# A nanobody against a putative HAD hydrolase

The target is a putative hydrolase of the HAD superfamily, from Actinomycetota; the sequence may cover just one domain.

Target sequence: MIRALLFDADGVLQWPTAGAIEAFTRLGEDRPGFVKDLLAEEATTMTGQVELVEVLQTVIERYRLTVSVEELIQIWYRIELREPMLEVVAEARAAGLKTALATNQQPYRGRWMQQNLPYADYFDELCYSFELGVAKPDPAYFTQIVTRLGVAPEEAVMIDDLPENIEAARSAGLHGIVHTPADDAVTIRRALGQLDVPGF

The binder is a 113-residue nanobody, numbered sequentially along its chain rather than by an antibody scheme.

Starting design: DVQLVESGGGLVQPGGSLRLSCAASESVLIFYNMAWYRQGPGEQRELVAVISKYGSTYYADSVKGRFTISRDNAKNMVYLLMSNLRPEDTAVYYCNRGRAGPWGQGTQVTVSS

Predicted complex (target, then binder):
Amino acid sequence: MIRALLFDADGVLQWPTAGAIEAFTRLGEDRPGFVKDLLAEEATTMTGQVELVEVLQTVIERYRLTVSVEELIQIWYRIELREPMLEVVAEARAAGLKTALATNQQPYRGRWMQQNLPYADYFDELCYSFELGVAKPDPAYFTQIVTRLGVAPEEAVMIDDLPENIEAARSAGLHGIVHTPADDAVTIRRALGQLDVPGF
Amino acid sequence: DVQLVESGGGLVQPGGSLRLSCAASESVLIFYNMAWYRQGPGEQRELVAVISKYGSTYYADSVKGRFTISRDNAKNMVYLLMSNLRPEDTAVYYCNRGRAGPWGQGTQVTVSS
Repeated sequence: MIRALLFDADGVLQWPTAGAIEAFTRLGEDRPGFVKDLLAEEATTMTGQVELVEVLQTVIERYRLTVSVEELIQIWYRIELREPMLEVVAEARAAGLKTALATNQQPYRGRWMQQNLPYADYFDELCYSFELGVAKPDPAYFTQIVTRLGVAPEEAVMIDDLPENIEAARSAGLHGIVHTPADDAVTIRRALGQLDVPGF
Repeated sequence: DVQLVESGGGLVQPGGSLRLSCAASESVLIFYNMAWYRQGPGEQRELVAVISKYGSTYYADSVKGRFTISRDNAKNMVYLLMSNLRPEDTAVYYCNRGRAGPWGQGTQVTVSS
């Protein structure tokens, strides 16, 4: 019996605003490879062991940006919530399921989300990778979350838009749903019902 | 707004191949997970394949092993290489940048002997 749902943030419950995408694109004009390197360098910081400010300073110097590290970091705070998907989380809790936010975040964005977004009202556990010291797609990330929730791996479903994260969750014994941003809340409710999740 | 235009569909015999293309209006695809969907006559739109912004892929069971999604961010293109096509693959195919609607016109694939 399914007793817990784990939700990714980006691509499932939130996404960057159009303004955030435009800001990164503008910084990358006439700087081939900038966006790719920026995203790759940010990705190295998701376990909290590599300092974001240091890697970003290197990228700023390499590509001769005129913005400060602080200004660059602020772009990642431009987040749009997907309210219909948050309603799915609330429905799961009302049905007696345990719920966790399961997200890869570097410390600056993660702390900003904790302070400014309403996830504490929706989830029993907020599992930011920078705080756990382990990140998706490492199967240990999922094992740690189900332990915190007090459920067996096979009693949990991971919902994520990245296929590699779902593969990793399954390797840890969880069920998985690949939920792309193009899917709506009706689609996710149907997928949960097909797994016999209570309340769906 | 990023506009996506699908092309490359056509009439093909069973066992044949087609390569669908999805062109983006702006150089922003690197920020998006991209997907192909399809809709057969009288059917709901269904997910066919996903390619993440990091290059990992997912395929619906019905097409696994026969279809290959790929992306070329420098050319603002996403592709779906369809091999060993079957009559049940007949549908309008749509690409999407990971937001619910609006959907484009799509490209028709018809598999018929």

The target's site spans a largely hydrophobic patch around Trp15, Ile21 and Val35, an acidic stretch from Asp161 to Glu164, and a loop from Thr180 to Asp183.

Every structure here, and every verdict on binding, is computed rather than measured. Each variant is built on the incumbent, the best design so far, and its edits are kept only if it brings a predicted gain.

## Around the CDR1 and CDR3 loops

What does Y32K + N96F do to the starting design?

Prediction: a loss, with no reliable pose. The binder's Tyr32 (CDR1) and Asn96 (CDR3) originally just graze the target's Ile21 and Ala182, respectively. A charge beside hydrophobic Ile21 or a bulky ring beside Ala182 could be responsible.

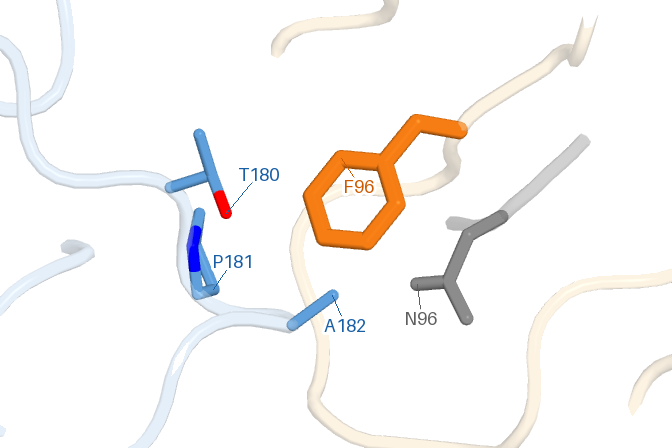
N96F near the target's Thr180, Pro181 and Ala182, with the old side chain gray, the new one orange and target residues blue. In every panel, a dashed line is a polar contact in that particular model; only those that persist from model to model count as bonds in the text.

How does N33V + G98N + R99K fare?

Prediction: a loss, and the binder cannot be placed with confidence. In the incumbent, Asn33 hydrogen-bonds to the target's Asp161, which valine's side chain cannot do. Arg99 rests on the target's Trp15 and pairs with Glu80; lysine keeps the charge but lacks the flat guanidinium group. Enlarging the lightly touching Gly98 may also contribute.

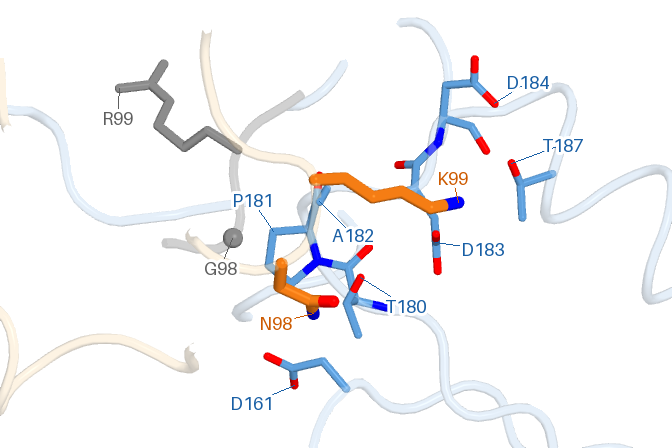
R99K and G98N, laid onto the earlier pose, near the target's Asp161 and Thr180 to Asp184.

What about T57Y + N96K?

Prediction: binding suffers a loss, leaving the pose uncertain. The binder's Thr57 (CDR2) and Asn96 make only glancing contact with the target's Pro163 and Ala182. Both larger residues tried at 96 accompany losses, hinting at limited room, though neither comes alone.

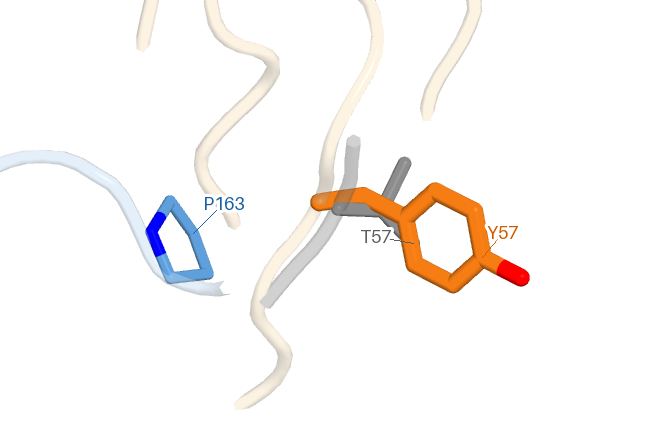
T57Y, laid onto the earlier pose, beside the target's Pro163.

## CDR2 and its neighbouring loops

What follows from Y54R + A100D?

Prediction: a gain, making this the incumbent. Like the tyrosine before it, the binder's Arg54 only brushes the target's Glu164, while Asp100 comes loosely within reach of the target's Arg82. Both edits bring opposite charges together, which may help. Elsewhere, the binder's Ser52 gains a hydrogen bond to Glu164, and its Val28 stops packing against Thr25.

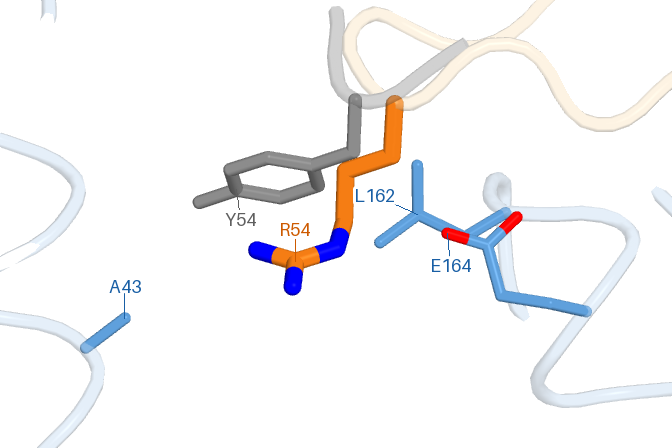
Y54R near the target's Ala43, Leu162 and Glu164.

How does the new incumbent take S56N + R99G?

Prediction: a large loss, without a dependable pose. The binder's Ser56 hydrogen-bonds to the target's Glu164, a geometry that longer asparagine may not reproduce. Glycine removes the side chain through which Arg99 meets the target's Trp15 and Glu80.

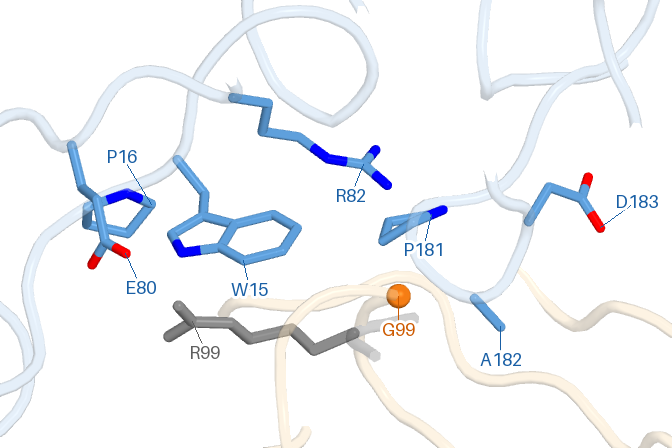
R99G near the target's Trp15, Pro16 and Glu80.

What is the effect of I30L + Y32F + G101A?

Prediction: the gain is large, and all three edits carry forward. The binder's Leu30 sits against the target's Val35 and Lys36 as isoleucine did, Phe32 still skims Ile21, and position 101 has no lasting contact either way. These contacts do not explain the gain. Elsewhere, the binder's Val50 settles onto Thr180 and Pro181, while hydrogen bonds from its Tyr37 to Asp183 and Ser52 to Glu164 disappear.

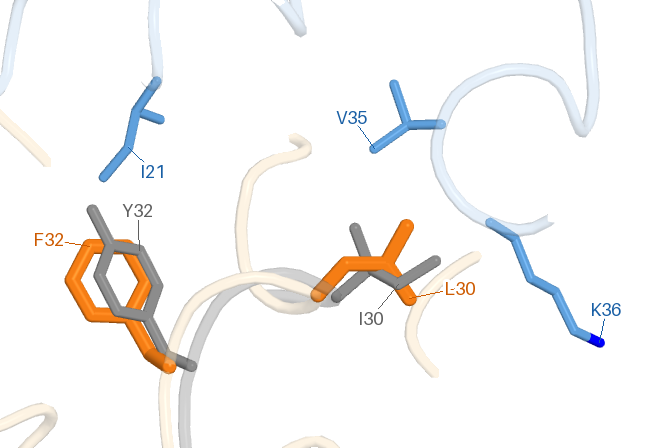
I30L and Y32F near the target's Ile21, Val35 and Lys36.

What happens with A35F + S52Y + T57E?

Prediction: a large loss, with no trustworthy placement. The binder's Ala35 lies against the target's Pro181, and its Ser52 and Thr57 border Pro163. Two aromatic rings may overfill these spaces, and the new glutamate could be repelled by the acidic stretch.

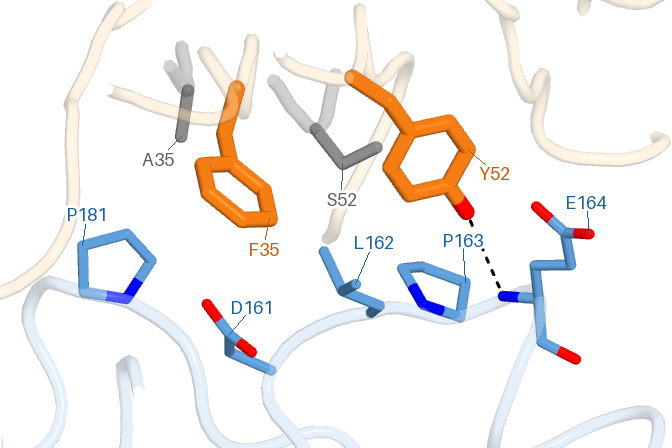
S52Y and A35F near the target's Asp161 to Glu164 and Pro181.

And with S56V + Y58R?

Prediction: a large loss results, and the pose shifts. Valine lacks the hydroxyl that links the binder's Ser56 to the target's Glu164. Arginine gives up the packing of Tyr58's ring on the target's Pro163 and Val178. CDR1 finds new contacts, but the binder's framework residues Tyr37 and Leu47 lose their hold on Thr180.

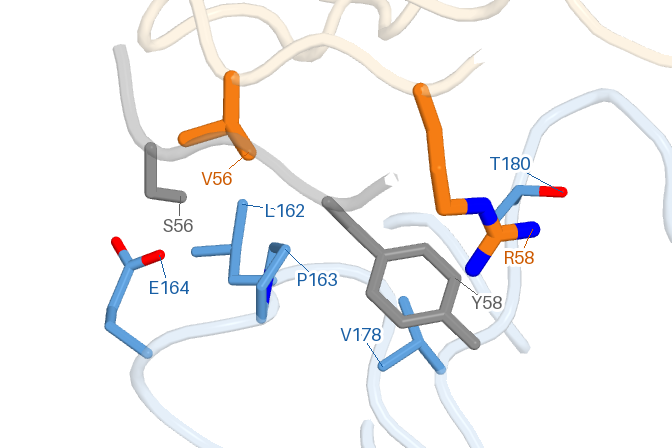
S56V and Y58R near the target's Pro163, Glu164 and Val178.

## Across the tryptophan and the Thr180 loop

Where does L30I + R99D lead?

Prediction: to a large loss. The binder's Ile30 preserves the contacts with the target's Val35 and Lys36. Its Arg99, which now lies on Trp15 and Pro16 and hydrogen-bonds to the Pro16 backbone, becomes an aspartate that scarcely reaches Trp15. That shorter, oppositely charged side chain is the likelier cause.

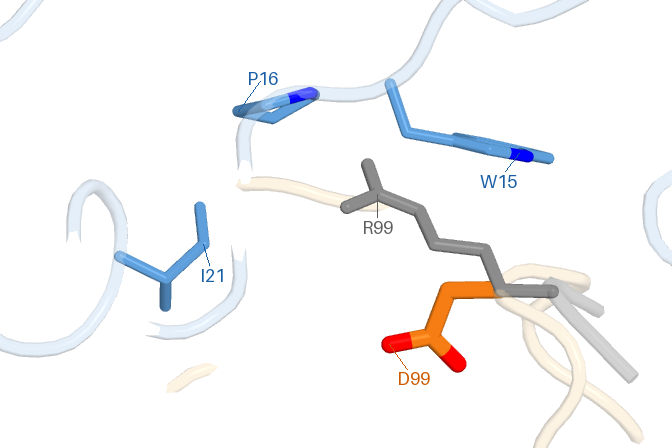
R99D near the target's Trp15, Pro16 and Ile21.

How does Y58R + G98I compare?

Prediction: a large loss, with the binder repositioned. Its Arg58 keeps contact with the target's Val178 but not Pro163, which probably suits an aromatic ring better. Ile98 packs against the target's Thr180 and Pro181 more than glycine did, yet the binder's Tyr37 and Val50 lose Thr180. Added contact may come at the neighbours' expense.

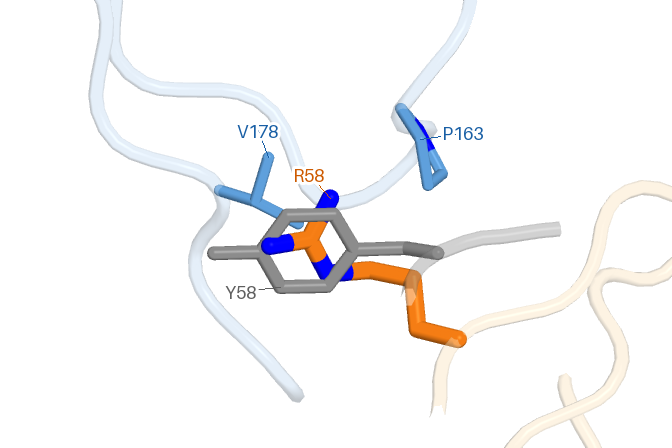
Y58R beside the target's Pro163 and Val178.

What does V28I + V50S bring?

Prediction: the loss is large, and the pose moves. Binder position 28 stays peripheral, near the target's Ile21. Small, polar Ser50 gives up valine's packing on Thr180 and Pro181, plausibly loosening the interface. Hydrogen bonds from the binder's Asn33 to the Asp161 backbone and Tyr37 to Thr180 also go.

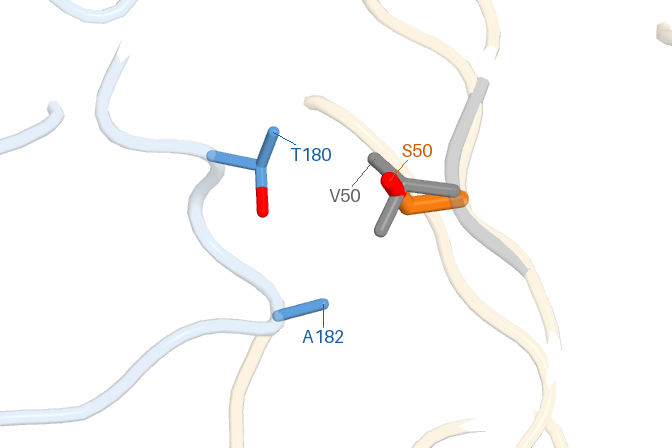
V50S near the target's Thr180 and Ala182, with the old binder laid onto the new pose.

What comes of G98Q + R99D?

Prediction: a large loss. The binder's Gln98 presses on the target's Pro181 while its Val50 loses that contact, suggesting competition for space. Asp99 still meets Trp15 but forfeits arginine's packing and hydrogen bond with Pro16.

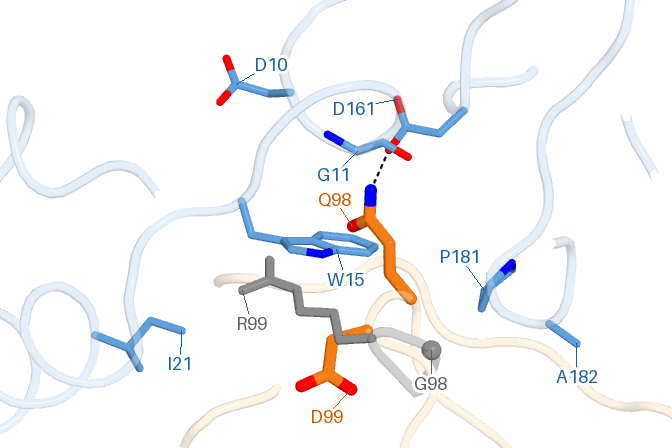
R99D and G98Q near the target's Trp15, Asp161 and Pro181.

How about V50A + R54S + D100N?

Prediction: a large loss, and no convincing pose emerges. Alanine trims the binder's Val50 where it covers the target's Thr180 and Pro181, echoing the serine variant. The other edits remove charges with only light contacts, near the target's Glu164 and Trp15, so the cause stays unresolved.

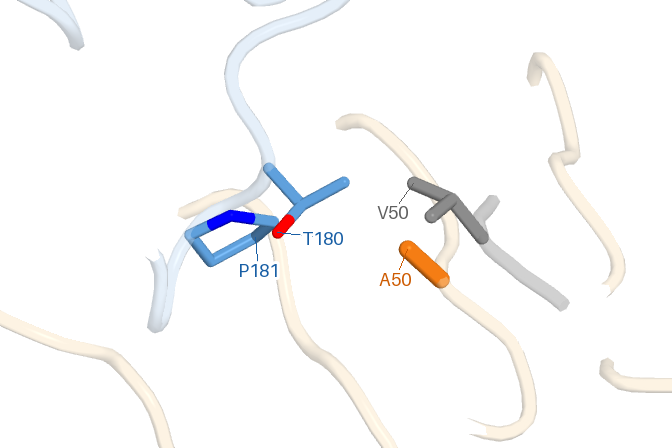
V50A beside the target's Thr180 and Pro181.

## CDR1 and the target's helices

What does F31I + N33W change?

Prediction: binding takes a large loss as the pose shifts. The binder's Ile31 retains the target's Ile21 and Phe24 and adds Pro16, but misses Val35, which phenylalanine reached. Trp33 trades asparagine's hydrogen bonds to Asp161 for broad packing. Its bulk may pry away the binder's Ala35, Tyr37 and Leu47, which lose contacts with the Thr180 loop.

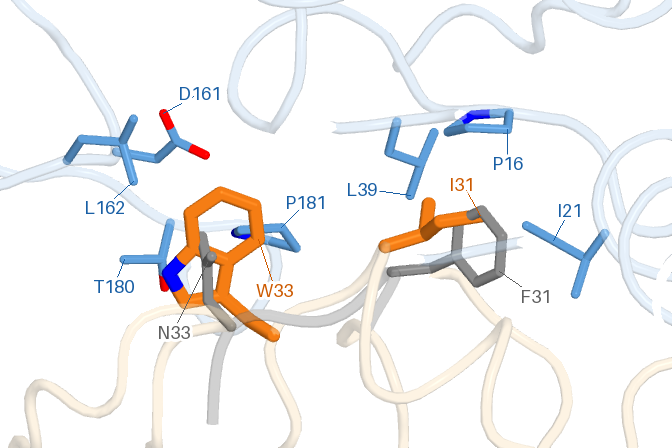
F31I and N33W near the target's Ile21, Asp161 and Pro181.

What is the result of L30I + F32Y?

Prediction: a gain, and this variant becomes the incumbent. The binder's Ile30 adds the target's Leu39 to Val35 and Lys36, and Tyr32 packs against Ile21 where phenylalanine only skimmed it. Fuller hydrophobic contact may explain this. Both edits restore starting residues, so only G101A separates this design from the Y54R + A100D variant. That points to Ala101 for the earlier large gain, perhaps by stiffening CDR3.

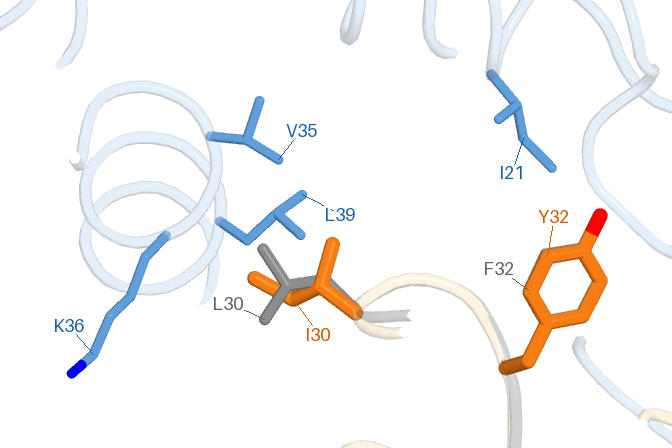
L30I and F32Y near the target's Ile21, Val35, Lys36 and Leu39.

How does I30L + R99D perform?

Prediction: a large loss. The binder's Leu30 keeps the target's Val35 but lets go of Lys36 and Leu39. Asp99 replaces arginine's packing on Trp15 and Pro16 with faint contacts. Aspartate accompanies losses with either residue at 30, making it the stronger suspect.

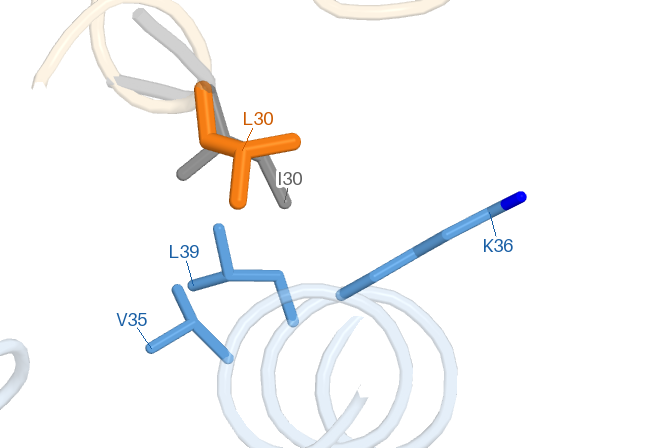
I30L beside the target's Val35, Lys36 and Leu39.

What does R54Y + S56T + R99D do?

Prediction: a large loss, with the pose unresolved. Tyrosine cannot form the salt bridge that the binder's Arg54 now makes with the target's Glu164. Branched threonine may crowd Ser56's place against Pro163 and Glu164, and aspartate again replaces Arg99 on Trp15 and Pro16.

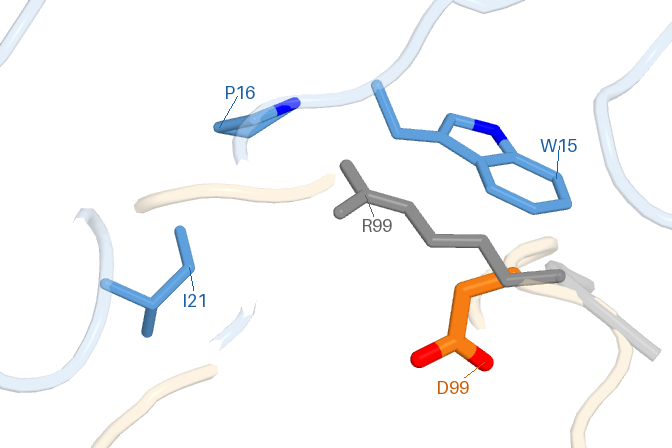
R99D beside the target's Trp15, Pro16 and Ile21.

## The whole interface

The best design is the L30I + F32Y variant, which differs from the start by Y54R + A100D + G101A. It shows a large predicted gain over the start and a confidently modelled interface.

Final design: DVQLVESGGGLVQPGGSLRLSCAASESVLIFYNMAWYRQGPGEQRELVAVISKRGSTYYADSVKGRFTISRDNAKNMVYLLMSNLRPEDTAVYYCNRGRDAPWGQGTQVTVSS

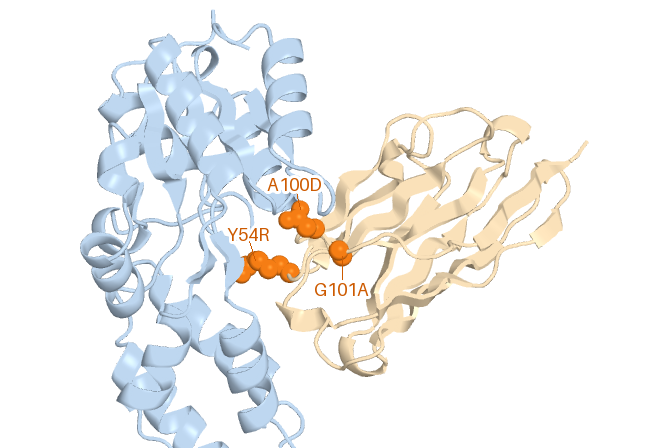
The final complex, with the target pale blue, the binder pale orange and side chains that differ from the start as orange spheres.

The predictions favor hydrophobic and aromatic residues at binder positions 30 to 32 (Ile, Phe, Tyr) against the target's helices. The acidic stretch suits Asn33 hydrogen-bonding to Asp161, a small Ser56 and a positive Arg54 at Glu164, with aromatic Tyr58 on Pro163 and Val178. The target's Thr180 loop is held by the binder's Ala35, Tyr37, Leu47, Val50 and Trp103. In CDR3, the predictions favor Arg99 over the target's Trp15 and Pro16, followed by Asp100 and Ala101.

Since edits always come in groups, single-position advice is inference. The predictions argue against replacing the binder's Arg99, Asn33 or Tyr58, shrinking Val50, or adding bulk at 35, 52, 56, 57, 96 or 98.